Engineer: The target is the KEOPS complex Pcc1-like subunit from Acidianus, and the site is a mostly helical surface with an adjoining loop. The binder is an antibody Fv.

Target sequence: MKANIKIVADSYYAKEIVESMKIDNVDIPKGMDIKMSYTKNQIIVELSIEVTSSKSILTLRNTADEILEQITLLNNLLQKKDR

Starting design: VH: EVKLEESGGGLVQPGGSMKLSCAASGFSIRVFKMDWVRQSPEKGLEWVAEIGKWTNNPAIHYAESVKGRFTVSRDDSKSSVYLQMNSLRAEDTGIYYCSGILKLYWGQGTLVTVSA VL: QVVLTQSPGIMSASPGEKVTITCSASSSSGSMYWFQQKPGTSPKLWIYSTSNLMSGVPARFRGSGSGTSYSLTISRMEAEDAATYYCQQRSKGTRTFGGGTKLEIK

Folding the sequences together gives this model.
């Protein structure tokens, strides 16, 4: 049984953010798959985990929250740096 | 404004110990891995250590030249990263930078001189 | 362990000249990153994932390469481009820098 979360975030810096996150975020939780991609203006992250216990769901939620926080901060910093 | 600021450098004799600090201001570092990178005229930039994102058990990696002598740690409640350096050698001399947020931000560096 | 060899170690260029800095990797892994550092300042990420310019980097800069051979090119040298450039190969398990290339203006 798998559980999934999909994150879609708007960003002018989608490529830069996704490429950097792929390289620096290599410590993926056990049993989890994370796919990151982008369009011209959107970051797309698809997380899935094999559910083996209630801890699996907590791990999925916590990882998604971390990724959202990273995307939000990076987008704001890169926007501010450009201005 | 986001800033990283290193401190704790100075002069130390070979075999001595020193602890460096890196304080982040303007944001929390808890969701980013953080690095120590040193620089000398002879070797240029040299990666030293990496500490992973906030967790109870972050992933930690060291350059082979410092493994067993240096210990990296973090305190996310203080937005700080530390480098404990023991058994210092002359070749450890250099400017030590902390770097993070996907290498977008670097501190100004703190000078460590290991000399008799 | 991957060793990155940058060439040349030092070079000078006049305004308007084309500049090419090379970085050779001892083995093929990952993509290449470039950092610019001016005297008395910290390094700045300049080019990411081999060919992509960071925001605010002038369009005269170009990154290219694959496998074990990578380059940073400036189509027309400007005085503000005088700096030391470091390559870094970033991949799983790889965290090394090249020895640097000091670029001076004539």
């Amino acid at each position: 049984m798998k559980a999934n979360i999909k994150i879609v975030a708007d960003s002018y810096y989608a490529k830069e953010i996704v490429e950097s996150m792929k390289i620096d975020n290599v410590d993926i939780p056990k049993g989890m798959d994370i796919k990151m991609s982008y369009t011209k203006n959107q970051i797309i992250v698809e997380l899935s985990i094999e559910v083996t216990s209630s801890k699996s769901i907590l791990t999925l939620r916590n990882t998604a929250d971390e990724i959202l926080e990273q995307i939000t901060l990076l987008n704001n910093l890169l926007q501010k740096k450009d201005r | 404004e986001v800033k990283l600021e290193e401190s704790g450098g100075g002069l130390v004799q070979p075999g001595g110990s020193m602890k460096l600090s890196c304080a982040a201001s303007g944001f929390s570092i808890r969701v980013f891995k953080m690095d120590w990178v040193r620089q000398s005229p002879e070797k240029g930039l040299e990666w030293v250590a990496e500490i992973g994102k906030w967790t109870n058990n972050p992933a930690i990696h060291y350059a082979e030249s410092v493994k067993g002598r240096f210990t990296v740690s973090r305190d996310d409640s203080k937005s700080s990263v530390y480098l404990q350096m023991n058994s210092l050698r002359a070749e450890d001399t250099g400017i030590y930078y902390c770097s993070g947020i996907l290498k977008l931000y670097w501190g100004q560096g703190t000078l460590v001189t290991v000399s008799a | 362990q991957v060793v990155l060899t940058q060439s040349p170690g030092i070079m000078s260029a006049s305004p308007g000249e084309k500049v090419t800095i090379t970085c050779s990797a001892s083995s093929s892994s990952g993509s290449m990153y470039w950092f610019q550092q001016k005297p008395g300042t910290s390094p700045k990420l300049w080019i990411y994932s081999t060919s992509n310019l960071m925001s605010g980097v002038p369009a005269r800069f170009r990154g290219s390469g694959s496998g074990t051979s990578y380059s940073l090119t400036i189509s027309r040298m400007e005085a503000e481009d005088a700096a030391t450039y470091y390559c870094q190969q970033r991949s799983k398990g790889t965290r090394t820098f090249g020895g640097g290339t000091k670029l001076e203006i004539k």

Analyst: Every structure and outcome here is computed, with nothing measured at the bench. Numbering is sequential along each chain. Binder residues are marked heavy or light, and unmarked residues are the target's.

Engineer: Is heavy R30S + heavy V31R + heavy Y105V predicted to strengthen or weaken binding?

Analyst: Neither; predicted binding stays about the same, so the start remains the current lead. Heavy R31 forms salt bridges with target E66 and E69, where valine only packed, but heavy S30 gives up the arginine's bridge to E69. Moving the charge may be an even trade. Heavy V105, like the tyrosine, only grazes L77.

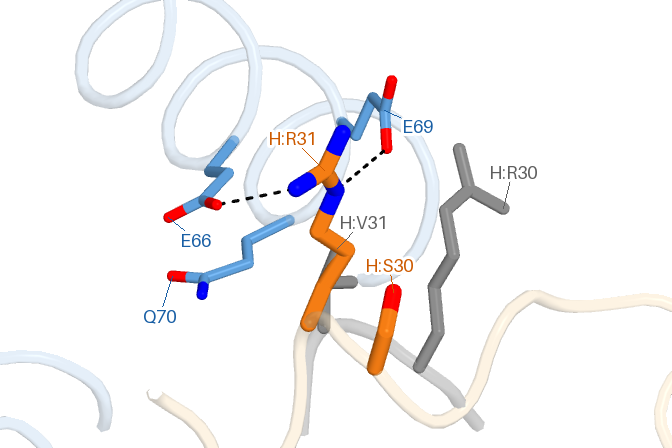
Heavy V31R + heavy R30S, with old side chains gray, new ones orange, and target E66, E69 and Q70 blue. In every panel, a dashed line is a polar contact in that particular model; a bond that most other predictions lack is treated as absent in the text.

Engineer: With heavy F27T + heavy L102K + light S31R + light M54L, does the binder become less sticky?

Analyst: No, it is predicted to be about equally sticky, and the mutations are dropped. Heavy K102 gains a salt bridge to D24 but loses leucine's contact with M21, while heavy T27 loosens the packing on L73. Light R31 reaches I23 but sits near the like charge of K22, and light position 54 stays marginal. Gains and costs may cancel.

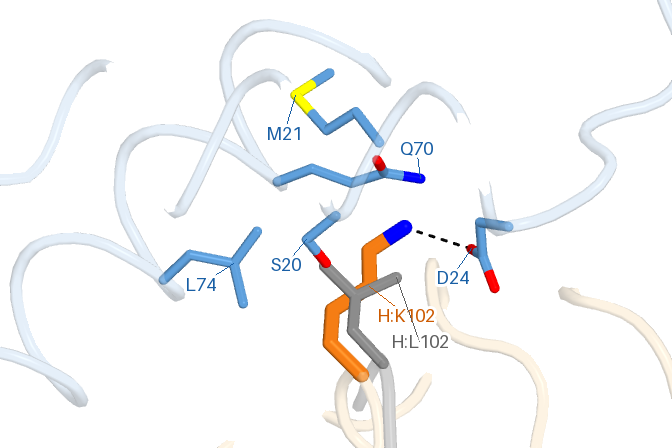
Heavy L102K beside target S20, M21, D24 and L74.

Engineer: Does heavy R30L + heavy F32N represent an improvement?

Analyst: No, a large predicted regression, so the current lead stays. Heavy R30 bridges to E69, and heavy F32 lies against Q70, L73 and L74. The variant cannot be placed reliably, so its contacts are unknown, though losing aromatic cover over those leucines is a plausible cost.

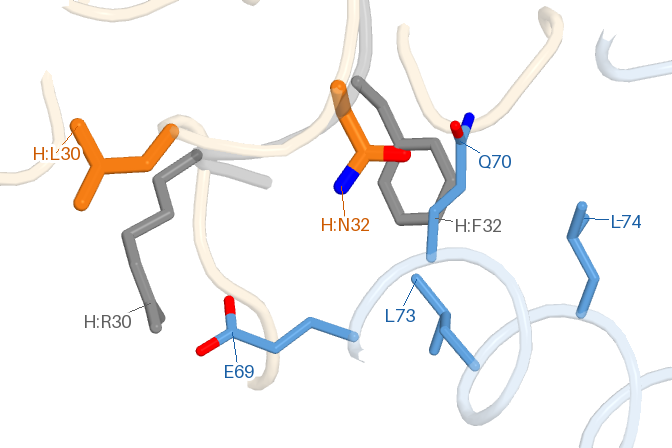
Heavy F32N + heavy R30L with target E69, Q70, L73 and L74.

Engineer: True or false: heavy N56Q + light S31Y + light S55R + light R90I binds less tightly than the current lead.

Analyst: False; it is predicted to bind more tightly and becomes the current lead. Light R55 packs against Y13 and forms salt bridges with E16 and D82, all of which serine only brushes. Light I90 loses the bridge to D24, while heavy K33 gains a backbone hydrogen bond there. Light Y31 skims K22, and heavy Q56 makes no lasting contact. No mutation can take the credit alone.

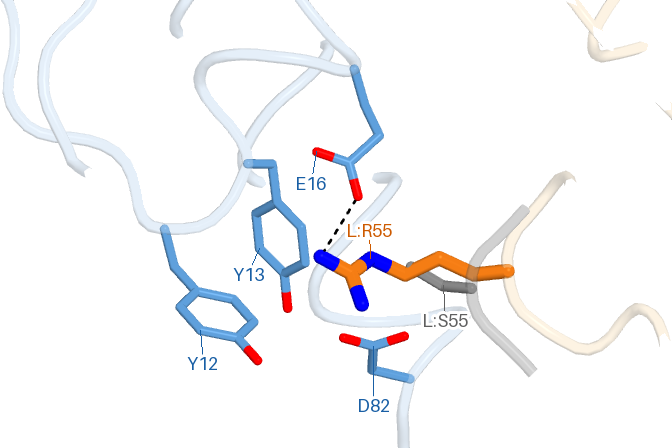
Light S55R with target Y13, E16 and D82.

Engineer: After heavy K103R + heavy L104R + light I90R, does binding go down?

Analyst: No, predicted binding goes up, and all three carry forward. Heavy R103 meets I23 and bridges to D24, where lysine has no steady contact. Heavy R104 replaces a barely engaged leucine, bridging to E16 and hydrogen bonding to S20. The restored light R90 only brushes I23 and D24. Arginine's reach and broad charged tip probably suit these acids.

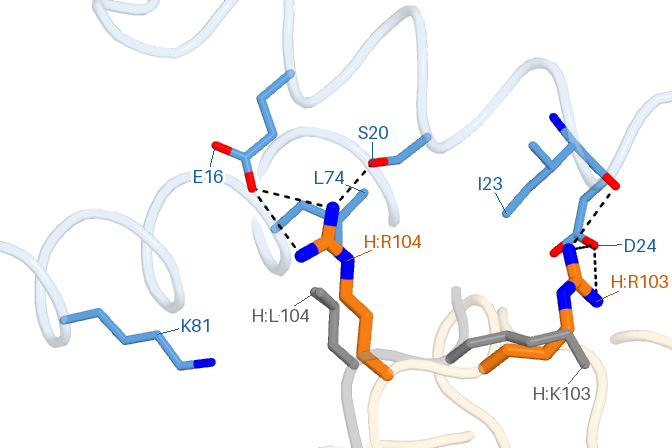
Heavy L104R + heavy K103R with target E16, S20, I23 and D24.

Engineer: Quick check on heavy K53M + heavy L102H: gain, loss, or wash?

Analyst: A predicted gain, making this the current lead. Heavy H102 keeps leucine's packing on S20, M21, D24 and L74, and adds hydrogen bonds to D24 and the S20 backbone. A polar ring seems suited to this partly oily, partly polar spot. Heavy M53 rests against D24 and Q70, where lysine only grazes E66 and Q70, so either mutation could be responsible.

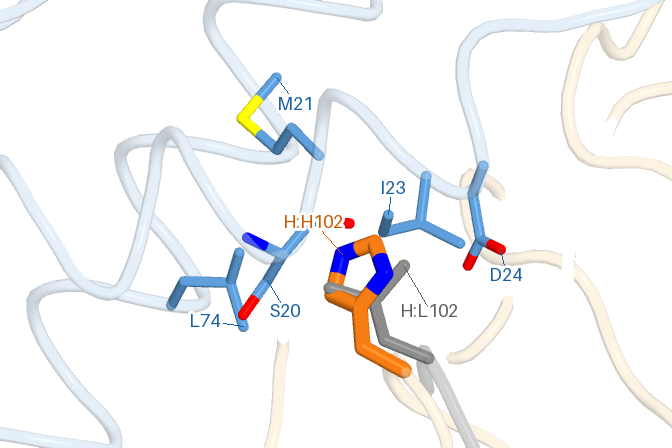
Heavy L102H among target S20, M21, D24 and L74.

Engineer: Is heavy V31H + heavy T55N + heavy H102S + light Y48H predicted to strengthen or weaken binding?

Analyst: Predicted to weaken it greatly, so it is discarded. Heavy S102 keeps the hydrogen bonds but packs only on S20. Heavy H31 and heavy N55 both lose packing on E66, and light H48 loses E16. The trial suggests that hydrogen bonds need close packing around them.

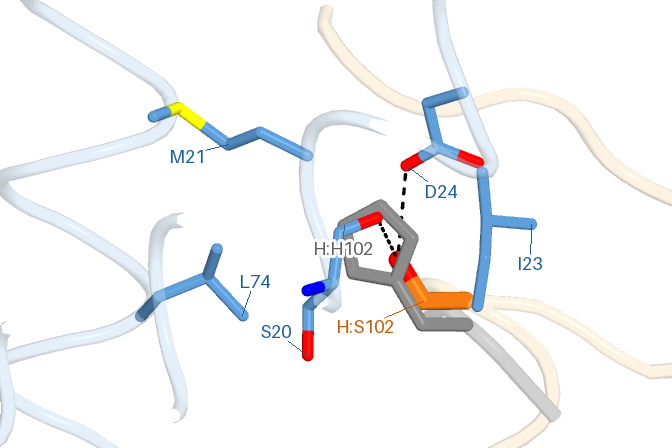
Heavy H102S among target S20, M21, D24 and L74.

Engineer: With heavy W54M + heavy I101T, does the binder become less sticky?

Analyst: Yes, far less sticky in the prediction, and neither is kept. Heavy W54 nestles against I28, I34, T63 and I67 and hydrogen bonds to the V26 backbone. Methionine, lacking the broad ring and its NH donor, holds no steady contact. Heavy position 101 only skims L74 and L77 either way, so the lost tryptophan is the likelier cause.

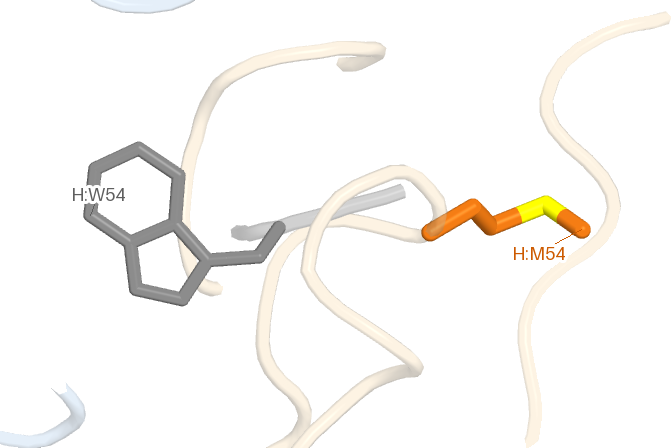
Heavy W54M, with the old binder laid onto the new pose and no target residue close enough to draw.

Engineer: Does heavy S28R + heavy W54Q + light R55S improve binding?

Analyst: No, it is a predicted regression, and the current lead stands. Heavy R28 gains a salt bridge to E69, but heavy Q54 loses the tryptophan's contacts, and light S55 gives up the Y13 packing and E16 bridge. Either loss could outweigh the gain.

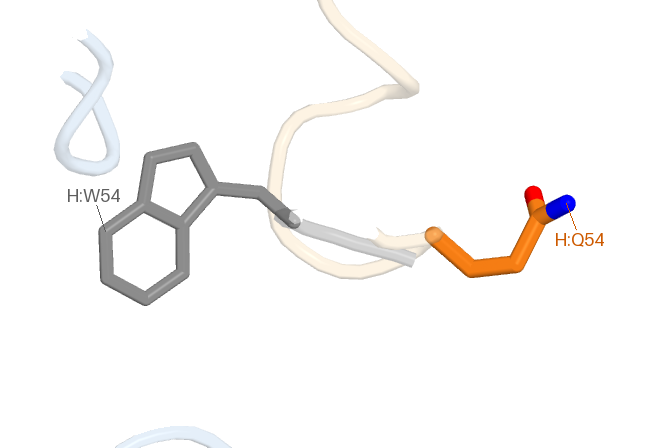
Heavy W54Q, with the old binder overlaid on the new pose and no target residue near enough to show.

Engineer: True or false: heavy I29V + light R55S binds less tightly than the current lead.

Analyst: False; modelled binding is tighter, and both carry forward. Light S55 trades arginine's Y13 packing and E16 salt bridge for a hydrogen bond to E16. Heavy position 29 has no steady contact before or after. Elsewhere, heavy W54 and heavy T55 gain N62, while heavy R30 loses its E69 bridge. These contacts don't clearly explain the gain, but light R55 looks dispensable, which points toward heavy W54Q in the previous trial.

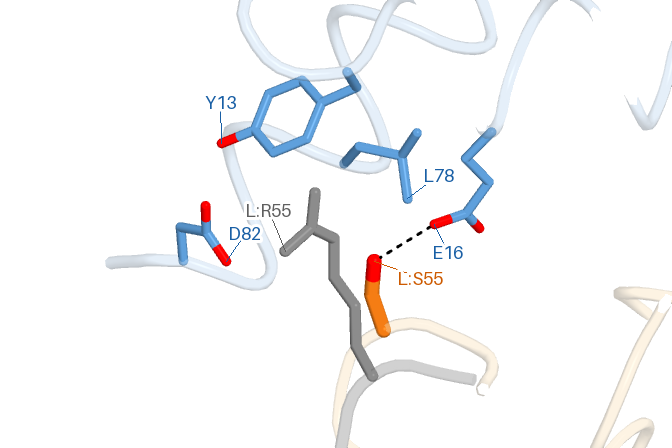
Light R55S with target Y13, E16, L78 and D82.

Engineer: After heavy K33I + heavy I101L + light Y31D, does binding go down?

Analyst: Yes, predicted binding falls sharply, so none is kept. Heavy I33 still touches D24 but removes a positive charge beside it. Heavy L101 keeps L73 and loses L77, and light D31 loses tyrosine's packing on I23. Less hydrophobic contact and a more negative binder facing an acidic site may both hurt.

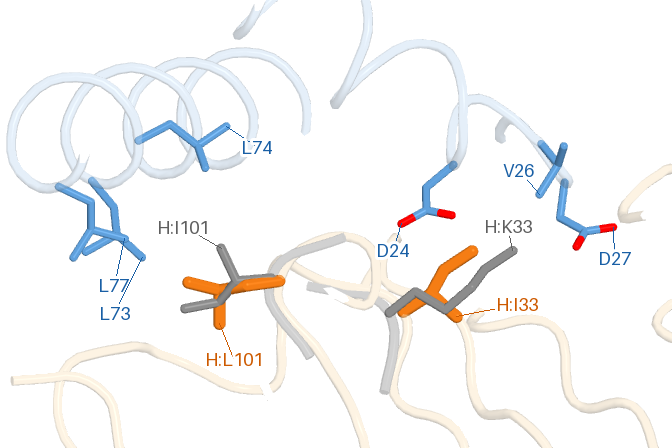
Heavy I101L + heavy K33I with target D24, L73 and L77.

Engineer: Heavy A59L + light Y48W: gain, loss, or wash?

Analyst: A predicted loss, leaving the current lead in place. Heavy L59 touches D27 as alanine does, and light W48 adds S20 and I23 to tyrosine's contacts with E16 and E19. Those contacts don't explain the loss. The extra bulk may shift the fit, since heavy W54 and heavy T55 lose N62.

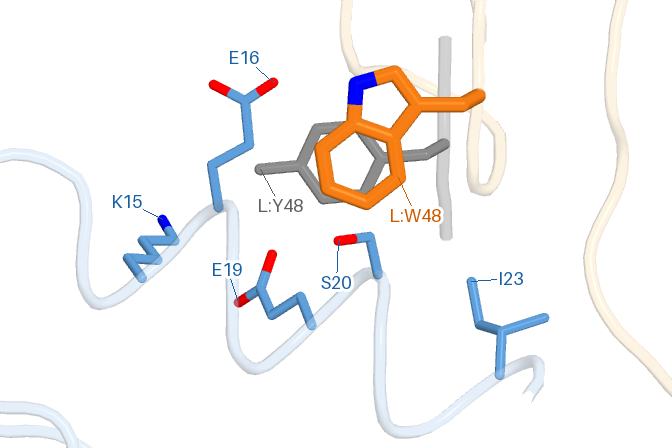
Light Y48W with target E16, E19, S20 and I23.

Engineer: Is heavy F27L + light Y31N + light Y33T + light S49R expected to strengthen or weaken binding?

Analyst: Expected to weaken it greatly, so it is set aside. Light N31 and light T33 both lose the tyrosines' packing on I23. Light R49 engages E19, K22 and I23 more than serine does, with a salt bridge to E19, and heavy L27 keeps L73. The new bridge apparently cannot replace the rings around I23.

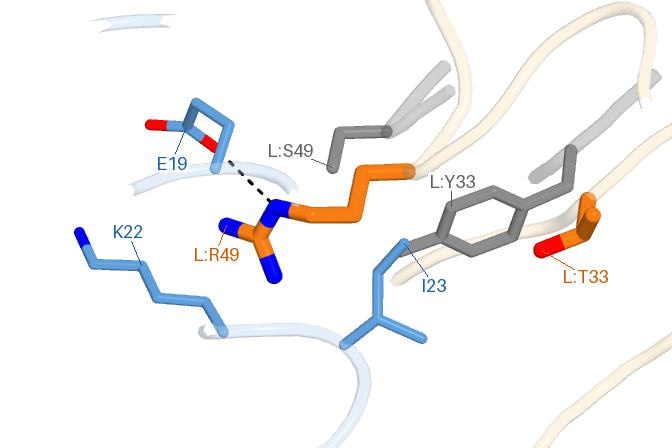
Light S49R + light Y33T with target E19, K22 and I23.

Engineer: With heavy I101M + heavy R103M + light S49F, does the binder become less sticky?

Analyst: Yes, it is predicted to be much less sticky, and the current lead holds. The variant has no dependable pose to read contacts from. Methionine cannot keep the salt bridge from heavy R103 to D24. Disturbing heavy I101 on L73 and L77, or placing a ring where light S49 skims E19 and I23, could also matter.

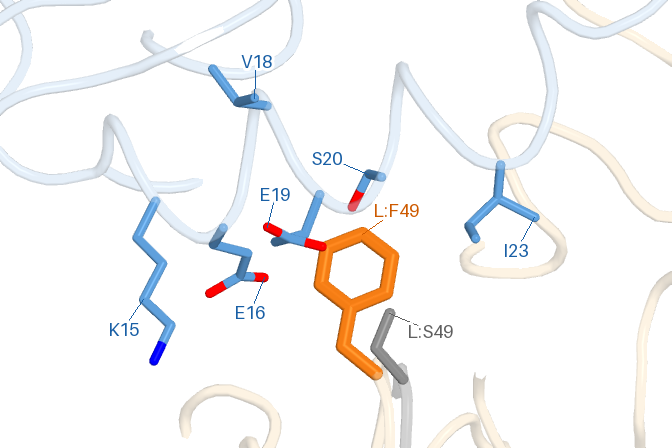
Light S49F, with the variant laid onto the earlier design's pose, near target E16, E19, S20 and I23.

Engineer: Does heavy S28H + heavy Y105L represent an improvement?

Analyst: No, a large computed regression, and neither is kept. Heavy H28 packs and hydrogen bonds with E69, which serine only grazes, but heavy L105 loses tyrosine's contact with L77. Heavy M53 and heavy T55 also lose packing on E66. Valine at heavy position 105 is tolerated in the first trial, where tyrosine hardly reaches L77, so any need for the ring probably depends on the surrounding fit.

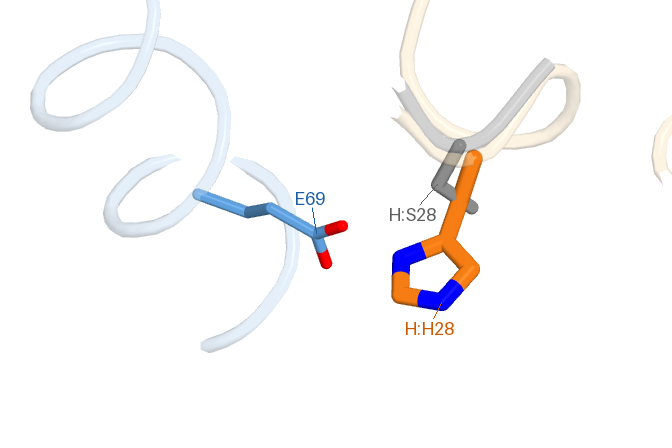
Heavy S28H beside target E69.

Engineer: Which design is best overall?

Analyst: The one carrying heavy I29V + heavy K53M + heavy N56Q + heavy L102H + heavy K103R + heavy L104R + light S31Y. It is predicted to bind far better than the start, with a confidently modelled interface.

Its sequence: VH: EVKLEESGGGLVQPGGSMKLSCAASGFSVRVFKMDWVRQSPEKGLEWVAEIGMWTQNPAIHYAESVKGRFTVSRDDSKSSVYLQMNSLRAEDTGIYYCSGIHRRYWGQGTLVTVSA VL: QVVLTQSPGIMSASPGEKVTITCSASSSSGYMYWFQQKPGTSPKLWIYSTSNLMSGVPARFRGSGSGTSYSLTISRMEAEDAATYYCQQRSKGTRTFGGGTKLEIK

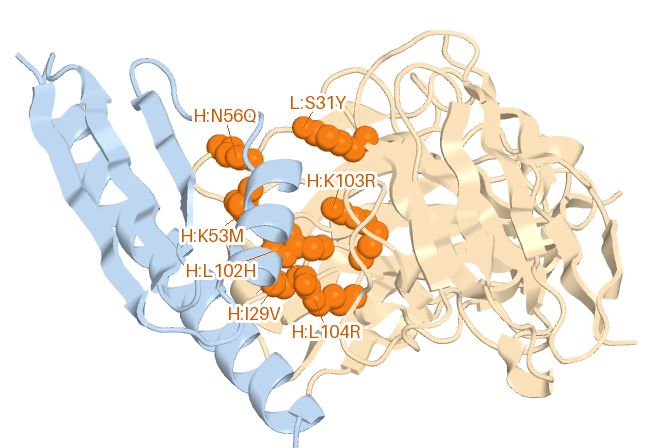
The whole final complex, with the target pale blue, the binder pale orange, and side chains that differ from the start as orange spheres.

Engineer: What does this target want from a binder?

Analyst: The mutations come in groups, so the preferences are inferred. The predictions favor arginines at heavy positions 103 and 104, paired with D24 and E16, and a polar side chain at heavy position 102 large enough to pack on S20, M21 and D24, as histidine does.

Around that centre, they favor hydrophobic cover: heavy F27, heavy F32, heavy I101 and heavy Y105 over the L73 and L77 patch, and light Y31 and light Y33 on I23. They also favor keeping heavy W54 by N62, heavy M53 and heavy T55 against E66, and light Y48 across E16 and E19.

They disfavor stripping out those rings, removing positive charge beside D24, or adding bulk at heavy position 59 and light position 48 together. Extra polar contacts to E69 or E19 are not predicted to make up for lost packing.